Student: The target is the Type IX secretion system protein PorV domain-containing protein from Flavobacteriia: MLKRIFAILLFVATTASAQDGTRVYEFVNITTSARQAALGGNANSAWDADPNMSYWNPAMMNERQHGQVAFNYINYLADVNFGTLSAVYALDEYNFVSVHGQYVDYGDFRGYDENDNATGDFSAKDAALTIGYAHNLSDFFTVGANLKYINSRIESYSSSAIAADFGAVFHDIDYNTNVSLAIRNVGAQLQTYSGKKEKMPVQINLGISHRLEHVPIELSMTLHDLQKFDISMPYDKNGQEVGNMRKIIDHVSVGAELFPDRGFNIRLGYNFKRGNELRLEDARTFAGLTYGFGIRVNAFRFEFGHANYYKGSNTNHFGLIVNLDRLVQGNNYWRSNPYY

The starting minibinder is: MSDEEMFKLSKEFEKVLRAYKEAKRKYLEAKKAGEDEKEALKEYKKRLKKVYKKYEKAMKKFEDNIEEGEEEYFIDQLALLSKMVKDIQEVLKQ

Structure prediction before any mutation:
């Protein structure tokens, strides 16, 4: 009956780990980028050519993202398929626009009445379209905004919403340290599932990244879901109430990227909230650990990320980034004067 | 090049691109403020000549030291620098 649909929706919301159970449209906050998944699930402070970062914070847009189109695919347990597209276009050196698409197919479920008789198949789908704009106020400070349209369908019920994101990014003088602040999903439902208004999935994230000068390593830390202080499970593994220190640490995700500027990258990450929740359920020592890699081959970059989102799962993220300018120009992509 | 040398050269390229953006920002701000366009263009050309000298120095270091396959490290920066050079050349013709 409806229990299996709610279990899958609750599972997706729970594996996103930062959301209240009373919120809707949680799919907009699920990590879909393979790189972000590998870096602990929340990394949004990498200032580079990756257009995926600009979905999470529109102020991350920059010239290196111009003409890059990113695709991600995740298959979750129970035939849930999540696909994304992101693209950034530079209007000039100071102004950028983006488009992002998200689509989730939760698959089909068999419904049952109170007598265990089959009542038919049951389906759910979510989609979002996001348009972004960013403006460089200076060389060291960018602001941006997203406008998001959300459509969700659960069998015969549907819901839609409009939301905005707001972002800021700060750099040090050498661009070795980047600070990212995002306030996401501020908006309202246009159509409710059942006539009752539900909460928008507001999310506030603060990220910092630092590129080490003498070794090829970039470190990141993200304070996620700052809109709510207590995002922890109520009890620890010893049955004791969770204290304030644990409530703080459960906001933290960390990541490290080896060879951040190369065509091949290795990534490790840790998510404290997910690690603490999964240890309670299956007693794994390393449940919050994530990893992955990326490789560039000409105009294409392939991305892989691995994370555990729920008990007994192993979820693999697959990403592809296409550099359209390089695809078209080939060997002349970087030459300064093709008519010399 | 070593990884450290490649990182330092990459930072030199970023400094060139940043200097170019700053020069262009100052020119556009001068036009918006209603300053004399001939004088604003003259100052812009002066700044762009300095940017181009920094570019030439960094590019010579790149060309003198690059080994096969290492250009991939810089590929996106090289594309931006190529666009910058074309714009500088067009502005300096005026």
């Amino acid at each position: 009956m409806l229990k299996r649909i709610f279990a899958i929706l609750l599972f997706v919301a729970t594996t996103a780990s930062a959301q209240d159970g009373t919120r809707v449209y949680e799919f907009v906050n699920i990590t879909t980028s393979a790189r972000q998944a590998a870096l602990g699930g929340n990394a949004n402070s990498a200032w580079d050519a990756d257009p995926n970062m600009s979905y999470w914070n529109p102020a991350m847009m920059n010239e290196r993202q111009h003409g890059q189109v990113a695709f991600n695919y995740i298959n979750y347990l129970a035939d849930v398929n999540f696909g994304t597209l992101s693209a950034v276009y530079a209007l000039d050196e100071y102004n950028f626009v983006s488009v992002h698409g998200q689509y989730v197919d939760y698959g089909d479920f068999r419904g049952y009445d109170e007598n265990d008789n089959a009542t038919g198949d049951f389906s759910a789908k979510d989609a979002a379209l996001t348009i972004g704009y960013a403006h460089n106020l200076s060389d060291f400070f960018t602001v941006g905004a997203n406008l998001k349209y959300i459509n969700s369908r659960i069998e015969s019920y549907s819901s839609s919403a409009i939301a905005a994101d707001f972002g800021a990014v700060f750099h040090d003088i050498d661009y070795n340290t980047n600070v990212s602040l995002a306030i996401r999903n501020v908006g309202a439902q246009l159509q409710t599932y059942s006539g009752k208004k539900e909460k928008m999935p507001v999310q506030i994230n603060l990220g910092i990244s630092h590129r080490l000068e003498h070794v090829p390593i970039e470190l990141s830390m993200t304070l996620h879901d700052l809109q709510k202080f207590d995002i922890s499970m109520p009890y620890d593994k010893n049955g004791q109430e969770v204290g304030n220190m644990r409530k703080i640490i459960d906001h933290v995700s960390v990541g490290a990227e080896l060879f951040p500027d190369r065509g091949f990258n290795i990534r490790l990450g840790y998510n404290f909230k997910r690690g603490n929740e999964l240890r309670l359920e299956d007693a794994r020592t390393f449940a919050g650990l994530t990893y992955g890699f990326g490789i560039r081959v000409n105009a294409f970059r392939f991305e892989f990320g691995h994370a555990n989102y729920y008990k007994g799962s192993n979820t693999n993220h697959f990403g592809l980034i296409v550099n359209l300018d390089r695809l078209v120009q080939g060997n002349n992509y970087w030459r300064s004067n093709p008519y010399y | 090049m070593s990884d450290e040398e490649m990182f330092k050269l990459s930072k030199e390229f970023e400094k060139v691109l940043r200097a170019y953006k700053e020069a262009k920002r100052k020119y556009l701000e001068a036009k918006k403020a209603g300053e004399d366009e001939k004088e604003a263009l003259k100052e812009y050309k002066k700044r762009l000549k300095k940017v181009y000298k920094k570019y030439e120095k960094a590019m010579k270091k790149f060309e003198d030291n690059i080994e096969e396959g290492e250009e991939e490290y810089f590929i996106d920066q090289l594309a931006l620098l190529s666009k910058m050079v074309k714009d500088i050349q067009e502005v300096l013709k005026q």

Tutor: Every structure and binding outcome here is computed, and none has been checked by experiment.

Student: True or false: p.Glu72Phe + p.Ile75Ser is predicted to cost the binder some binding.

Tutor: True, predicted binding drops. In the starting design, the binder's Glu72, on helix 3, forms salt bridges with the target's Arg296 and Arg326, while Ile75 packs against the target's Tyr333 and Trp334. The variant has no reliable pose. Losing either the charge pairing or the hydrophobic contact could be responsible, and the starting design remains the current lead.

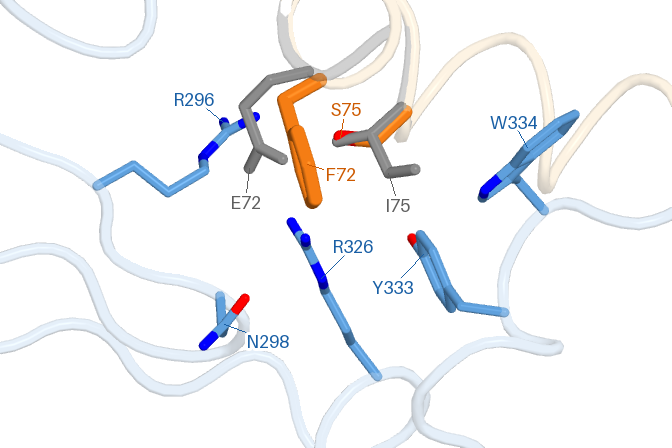
The p.Glu72Phe + p.Ile75Ser design overlaid on the earlier pose, with old side chains gray, new ones orange, and target residues including Arg296, Arg326, Tyr333 and Trp334 blue. Dashes in these pictures mark polar contacts in a single prediction; a bond that most other predictions lack is treated as absent in the text.

Student: How is predicted binding affected by p.Glu72Tyr + p.Leu80Lys?

Tutor: Very negatively, and no convincing complex emerges. The binder again gives up its acid at 72. Its Leu80, which lay against the target's Glu63 and Arg64, also becomes a cation that Arg64 might repel. Either mutation could do the damage.

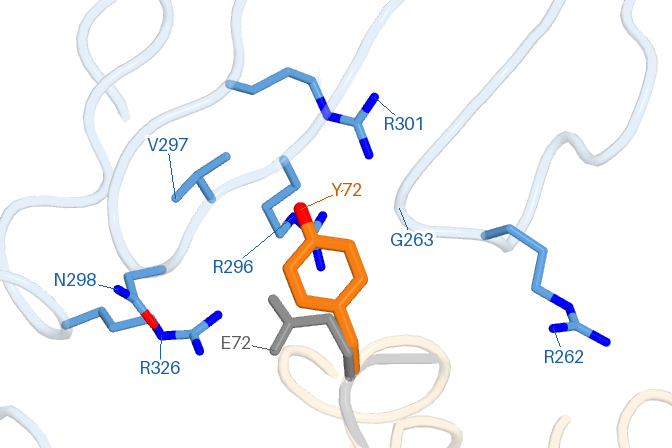
p.Glu72Tyr overlaid on the earlier pose, near the target's Arg296 and Arg326.

Student: How does p.Asp76Glu + p.Leu78Val alter the modelled interaction?

Tutor: It is greatly diminished, leaving the pose uncertain. The binder's Asp76 pairs with the target's Arg296 and hydrogen-bonds to Tyr333, and its Leu78 rests on the target's Trp334. Both mutations preserve chemistry but change length, so reach may matter at one or both sites.

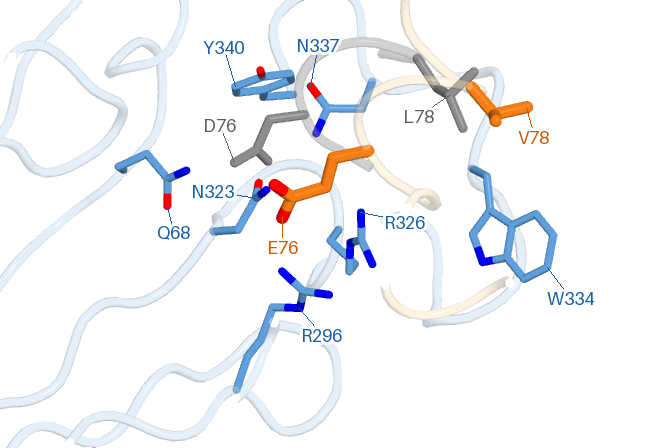
p.Asp76Glu + p.Leu78Val, with target residues including Arg296, Arg326 and Trp334.

Student: Good or bad for predicted binding: p.Phe7Asp + p.Tyr73Phe?

Tutor: Very bad, with no dependable placement. The binder's Phe7, on helix 1, packs against the target's Arg211 and Glu213, and aspartate would trade that broad surface for a charge near Glu213. At binder position 73, phenylalanine lacks the hydroxyl suited to hydrogen-bonding with the target's Asp261. The two effects can't be separated.

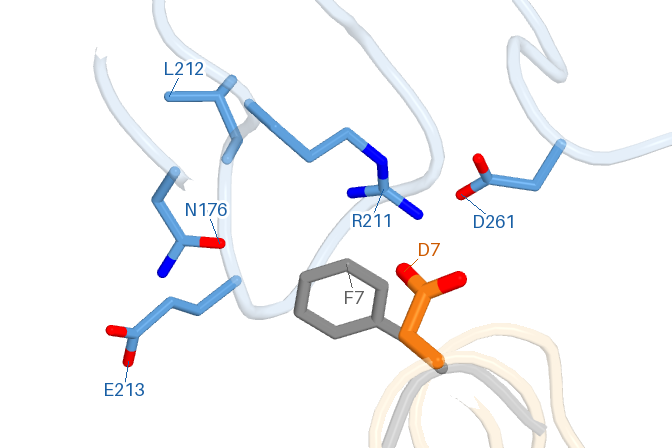
p.Phe7Asp overlaid on the earlier pose, beside the target's Arg211 and Glu213.

Student: In which direction does p.Ile75Tyr push predicted binding?

Tutor: Sharply upward. Where isoleucine touched the target's Tyr333 and Trp334, tyrosine lies against Arg326, and aromatic rings are good partners for arginine. On helix 1, the binder's Asp3, Glu4 and Phe7 gain packing with the target's Pro216, His214 and Asn176, respectively. Its Lys11 and Arg18 lose hydrogen bonds to the target backbone, and its Asp76 loses the Arg296 salt bridge, so the benefit may involve a broader resettling. This becomes the current lead.

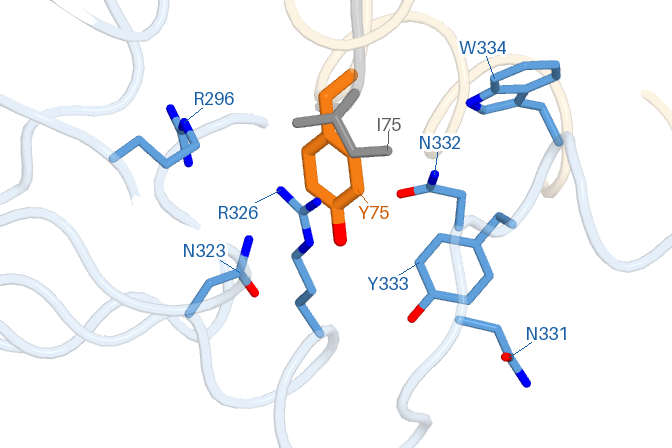
p.Ile75Tyr, with the target's Arg326, Tyr333 and Trp334.

Student: Is p.Glu4Gly + p.Lys83Met predicted to be a poorer binder than the current lead?

Tutor: Yes, far poorer, and its position is unresolved. The binder's Glu4 hydrogen-bonds to and packs against the target's His214. Glycine removes that side chain and can loosen a helix. The binder's Lys83 only grazes the target's His66, Asp325 and Tyr333, but its replacement may contribute too.

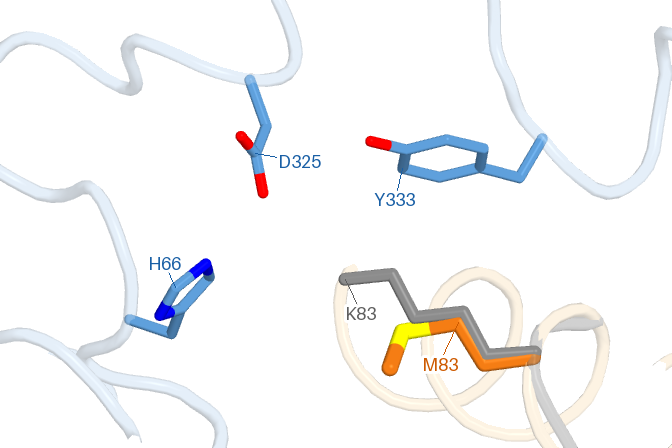
p.Lys83Met overlaid on the earlier pose, near the target's His66, Asp325 and Tyr333.

Student: True or false: p.Lys8Tyr + p.Tyr75Lys would cost predicted binding.

Tutor: True, a great deal, and no trustworthy pose remains. Lysine at binder position 75 would replace the ring on the target's Arg326 with a like charge. That is a plausible cause, though the binder's Lys8, which brushes the target's Glu213, changes as well.

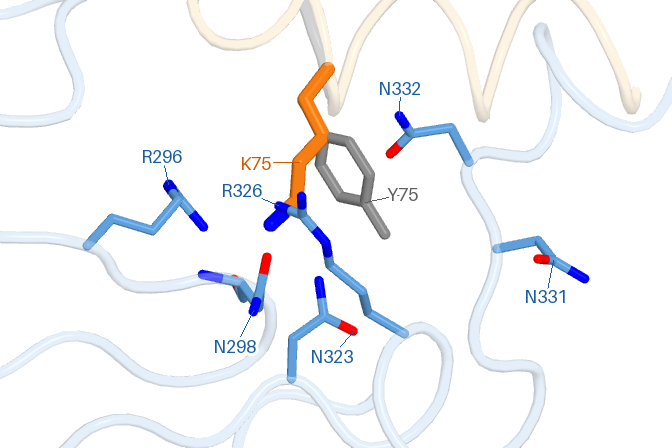
p.Tyr75Lys overlaid on the earlier pose, near the target's Arg296 and Arg326.

Student: What does p.Lys21Tyr do to predicted binding?

Tutor: It lowers it severely. The binder's Lys21, on helix 1, forms a salt bridge with the target's Glu63, packs against Glu93 and makes a backbone hydrogen bond with Tyr94. With tyrosine, the binder can't be placed confidently. This lone mutation suggests that the acidic patch wants a flexible cation.

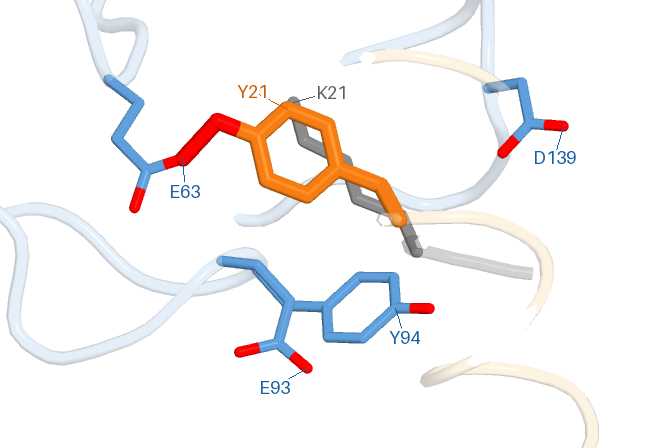
p.Lys21Tyr, with the target's Glu63, Glu93 and Tyr94.

Student: How does p.Glu14Ala + p.Arg25Tyr change the modelled interaction?

Tutor: It is much weakened, with no clear docking. Alanine can't reproduce the salt bridge from the binder's Glu14 to the target's Arg64, and offers less to pack against Ile173. The binder's Arg25 only skims the target's Tyr94 in the current lead, yet can't be excluded as a cause.

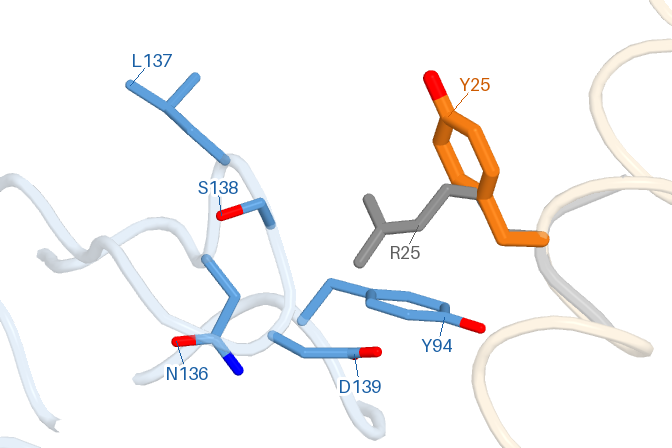
p.Arg25Tyr overlaid on the earlier pose, near the target's Tyr94, Ser138 and Asp139.

Student: Is p.Phe7Lys + p.Phe62Tyr good or bad for predicted binding?

Tutor: Very bad, and the pose is again in doubt. The binder's Phe7 covers the target's Asn176, Arg211 and Glu213, and lysine would bring positive charge toward that arginine. Phe62, on the binder's helix 2, touches the target's Trp334, where an added hydroxyl might also fit poorly.

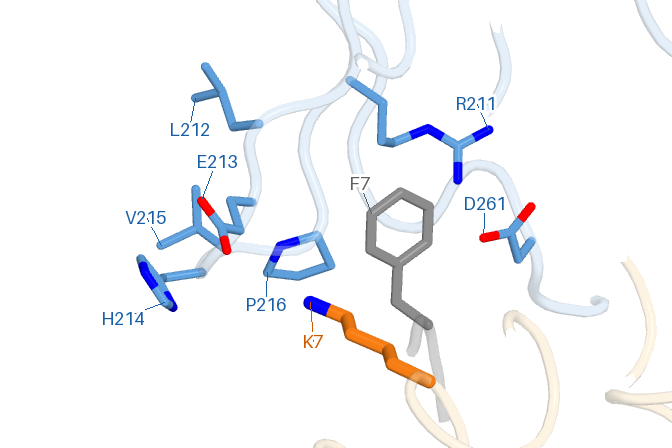
p.Phe7Lys, with target residues including Arg211 and Glu213.

Student: Which way does p.Arg25Leu move predicted binding?

Tutor: Steeply downward, without a credible pose. Arginine's faint contact with the target's Tyr94 doesn't explain so large a loss. Both leucine and the earlier tyrosine remove a positive charge near the target's Asp139, so longer-range attraction may matter.

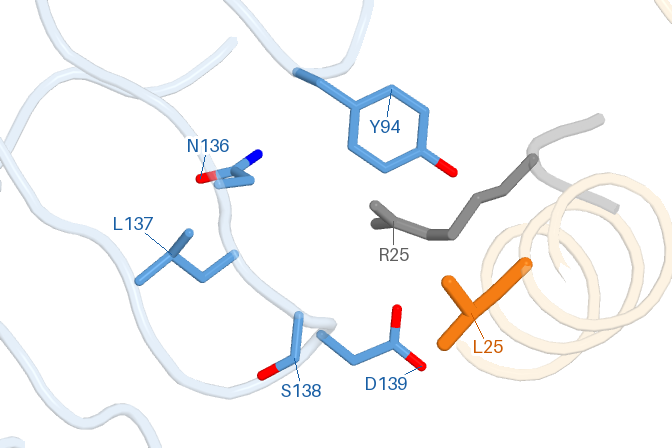
p.Arg25Leu, with the target's Tyr94, Asn136, Ser138 and Asp139.

Student: Is p.Phe7His + p.Tyr75Ala expected to bind more poorly than the current lead?

Tutor: No, it is predicted to bind better. The binder's His7 keeps a ring on the target's Arg211, though it no longer packs on Asn176 or Glu213. Ala75 touches the target's Trp334 instead of Arg326. The binder's Lys11 regains its hydrogen bond to the target's Asp174 backbone, and its Tyr20 and Lys21 gain packing on the target's Glu93 and Tyr94, respectively. Meanwhile, binder Phe62 leaves target Trp334, and binder Glu71 loses a salt bridge to target Arg335. Neither mutation can take sole credit, but tyrosine at 75 is evidently dispensable here. This is now the current lead.

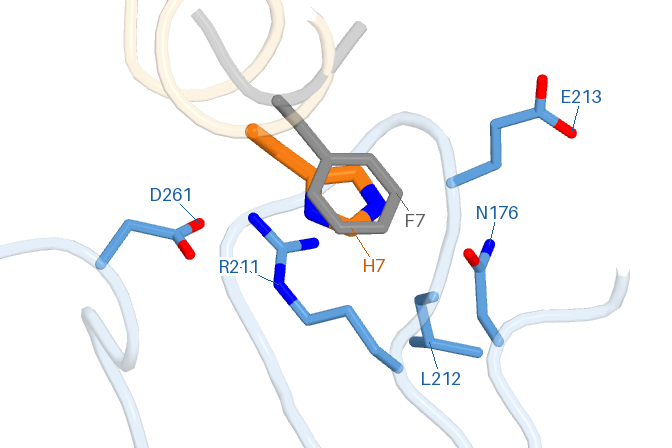
p.Phe7His, with the target's Asn176, Arg211 and Glu213.

Student: True or false: p.Glu70Tyr is expected to sacrifice some binding.

Tutor: True, the predicted loss is large. The binder's Glu70, on helix 3, pairs with the target's Arg262, whereas tyrosine finds no lasting partner. The binder also loses contacts from Lys21 to target Tyr94, Arg25 to target Asn136 and Glu72 to target Arg326. A new hydrogen bond from its Ser82 to the target's Pro338 backbone apparently doesn't compensate.

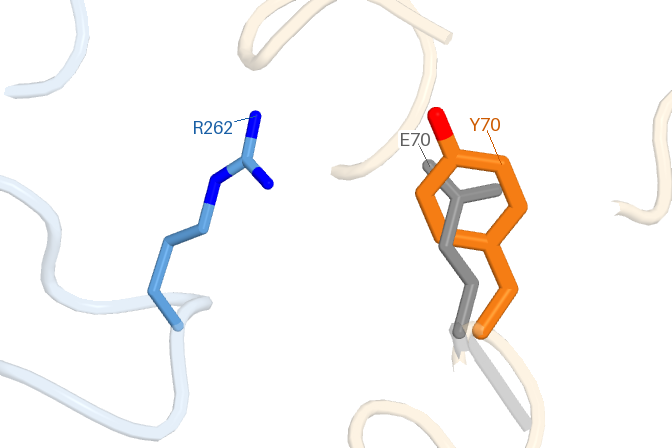
p.Glu70Tyr beside the target's Arg262.

Student: How is predicted binding affected by p.Glu56Lys?

Tutor: Very negatively. Neither residue at this position on the binder's helix 2 makes steady contact with the target, and the binder's Arg25 even gains a salt bridge to the target's Asp139. The contacts don't explain the result.

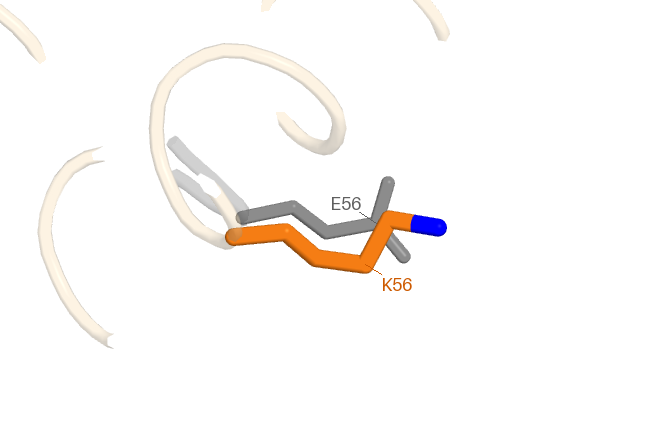
p.Glu56Lys, with no target residue close enough to be drawn.

Student: How does p.Glu70Lys alter the computed interaction?

Tutor: It is heavily diminished, with no secure pose. Lysine would face the target's Arg262 with a like charge. Since neutral tyrosine also fares badly, losing the binder's acid is the likely common cause.

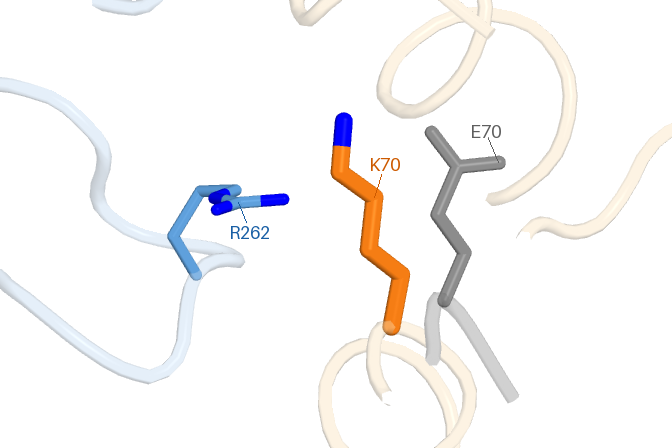
p.Glu70Lys beside the target's Arg262.

Student: Good or bad for predicted binding: p.Leu17Lys + p.Ala79Pro?

Tutor: Good. The binder's Leu17 had no stable partner, while Lys17 reaches the target's Glu63 for a salt bridge. Ala79 touched the target's Tyr333, while Pro79 packs against both Tyr333 and Trp334. Proline can strain a helix, but its ring often sits well on aromatics. Binder Asp3 gains a salt bridge to target Arg211, and binder Lys21 gains hydrogen bonds to the target's Asn136 and the backbone of Glu93. The binder's Ala75 loses contact with Trp334, and its Asp76 loses the hydrogen bond to Tyr333. Either mutation may drive the gain, and both pass into the current lead.

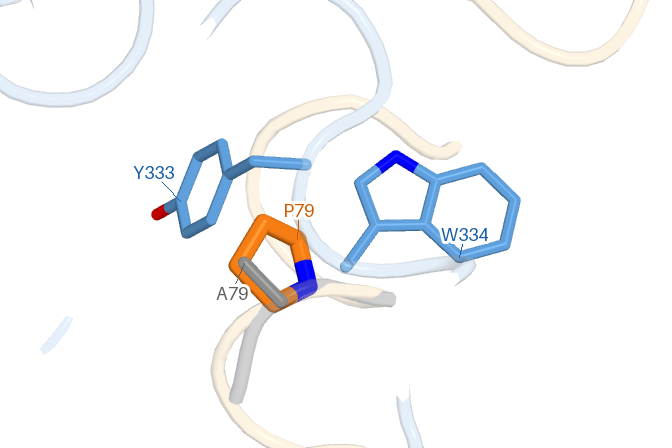
p.Ala79Pro, with the target's Tyr333 and Trp334.

Student: In which direction does p.Glu4Ser + p.Arg18Gln push predicted binding?

Tutor: Nowhere; it stays about level. The binder's Ser4 gives up glutamate's hydrogen bond to the target's His214 and only brushes it and Glu213. Gln18 loses arginine's salt bridge to the target's Asp174, but still packs on Asp139, hydrogen-bonds to its backbone and touches Ile173. Binder Tyr73 gains a hydrogen bond to target Arg211, while binder Lys11 loses one to the target's Ile173 backbone. The exchanges seem to balance, and the current lead stays.

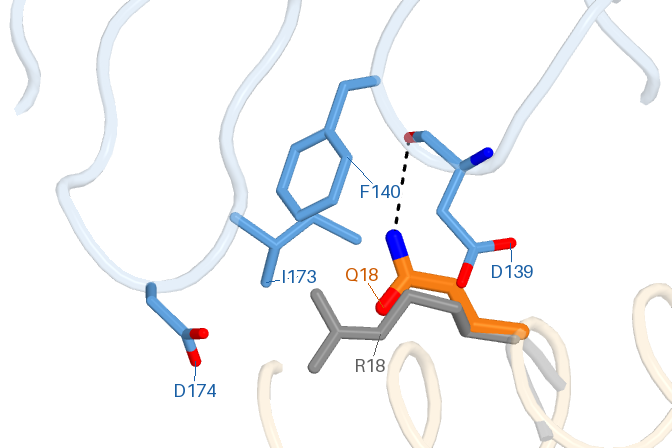
p.Arg18Gln, with the target's Asp139, Ile173 and Asp174.

Student: Which design comes out best overall?

Tutor: The one carrying p.Phe7His + p.Leu17Lys + p.Ile75Ala + p.Ala79Pro, which has a confidently modelled interface and is predicted to bind far better than the starting design. Its sequence is: MSDEEMHKLSKEFEKVKRAYKEAKRKYLEAKKAGEDEKEALKEYKKRLKKVYKKYEKAMKKFEDNIEEGEEEYFADQLPLLSKMVKDIQEVLKQ

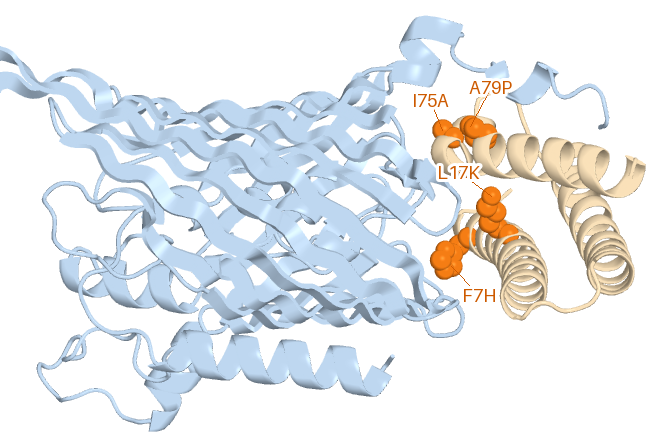
The final complex, with the target pale blue, the binder pale orange and side chains that differ from the start shown as orange spheres.

Student: What does this target want from a binder?

Tutor: The predictions favor matched charges along helices 1 and 3. On helix 1, that means lysines at 17 and 21 for the target's Glu63, Lys24 for Glu93, and Arg25 by the target's Tyr94 and residues 136 to 138. The binder's Glu14 meets the target's Arg64, its Lys11 hydrogen-bonds around the target's Ile173 and Asp174, and a ring at 7 covers the target's Arg211.

On helix 3, they favor acids at 72 and 76 facing the target's Arg296 and Arg326, Tyr73 against the target's Asp261 and Arg262, and Leu80 against its Glu63 and Arg64. The nonpolar binder residues Leu78 and Pro79 cover the target's Tyr333 and Trp334 patch. Position 75 accommodates tyrosine or, alongside His7, alanine, while 4 and 18 tolerate serine and glutamine together.

The clearest things to avoid, from single mutations, are tyrosine at 21, leucine at 25, losing the acid at 70 and, for unexplained reasons, lysine at 56. Paired mutations argue more tentatively against aromatics at 72 and against charged side chains at 7, 75 or 80, all close to target arginines.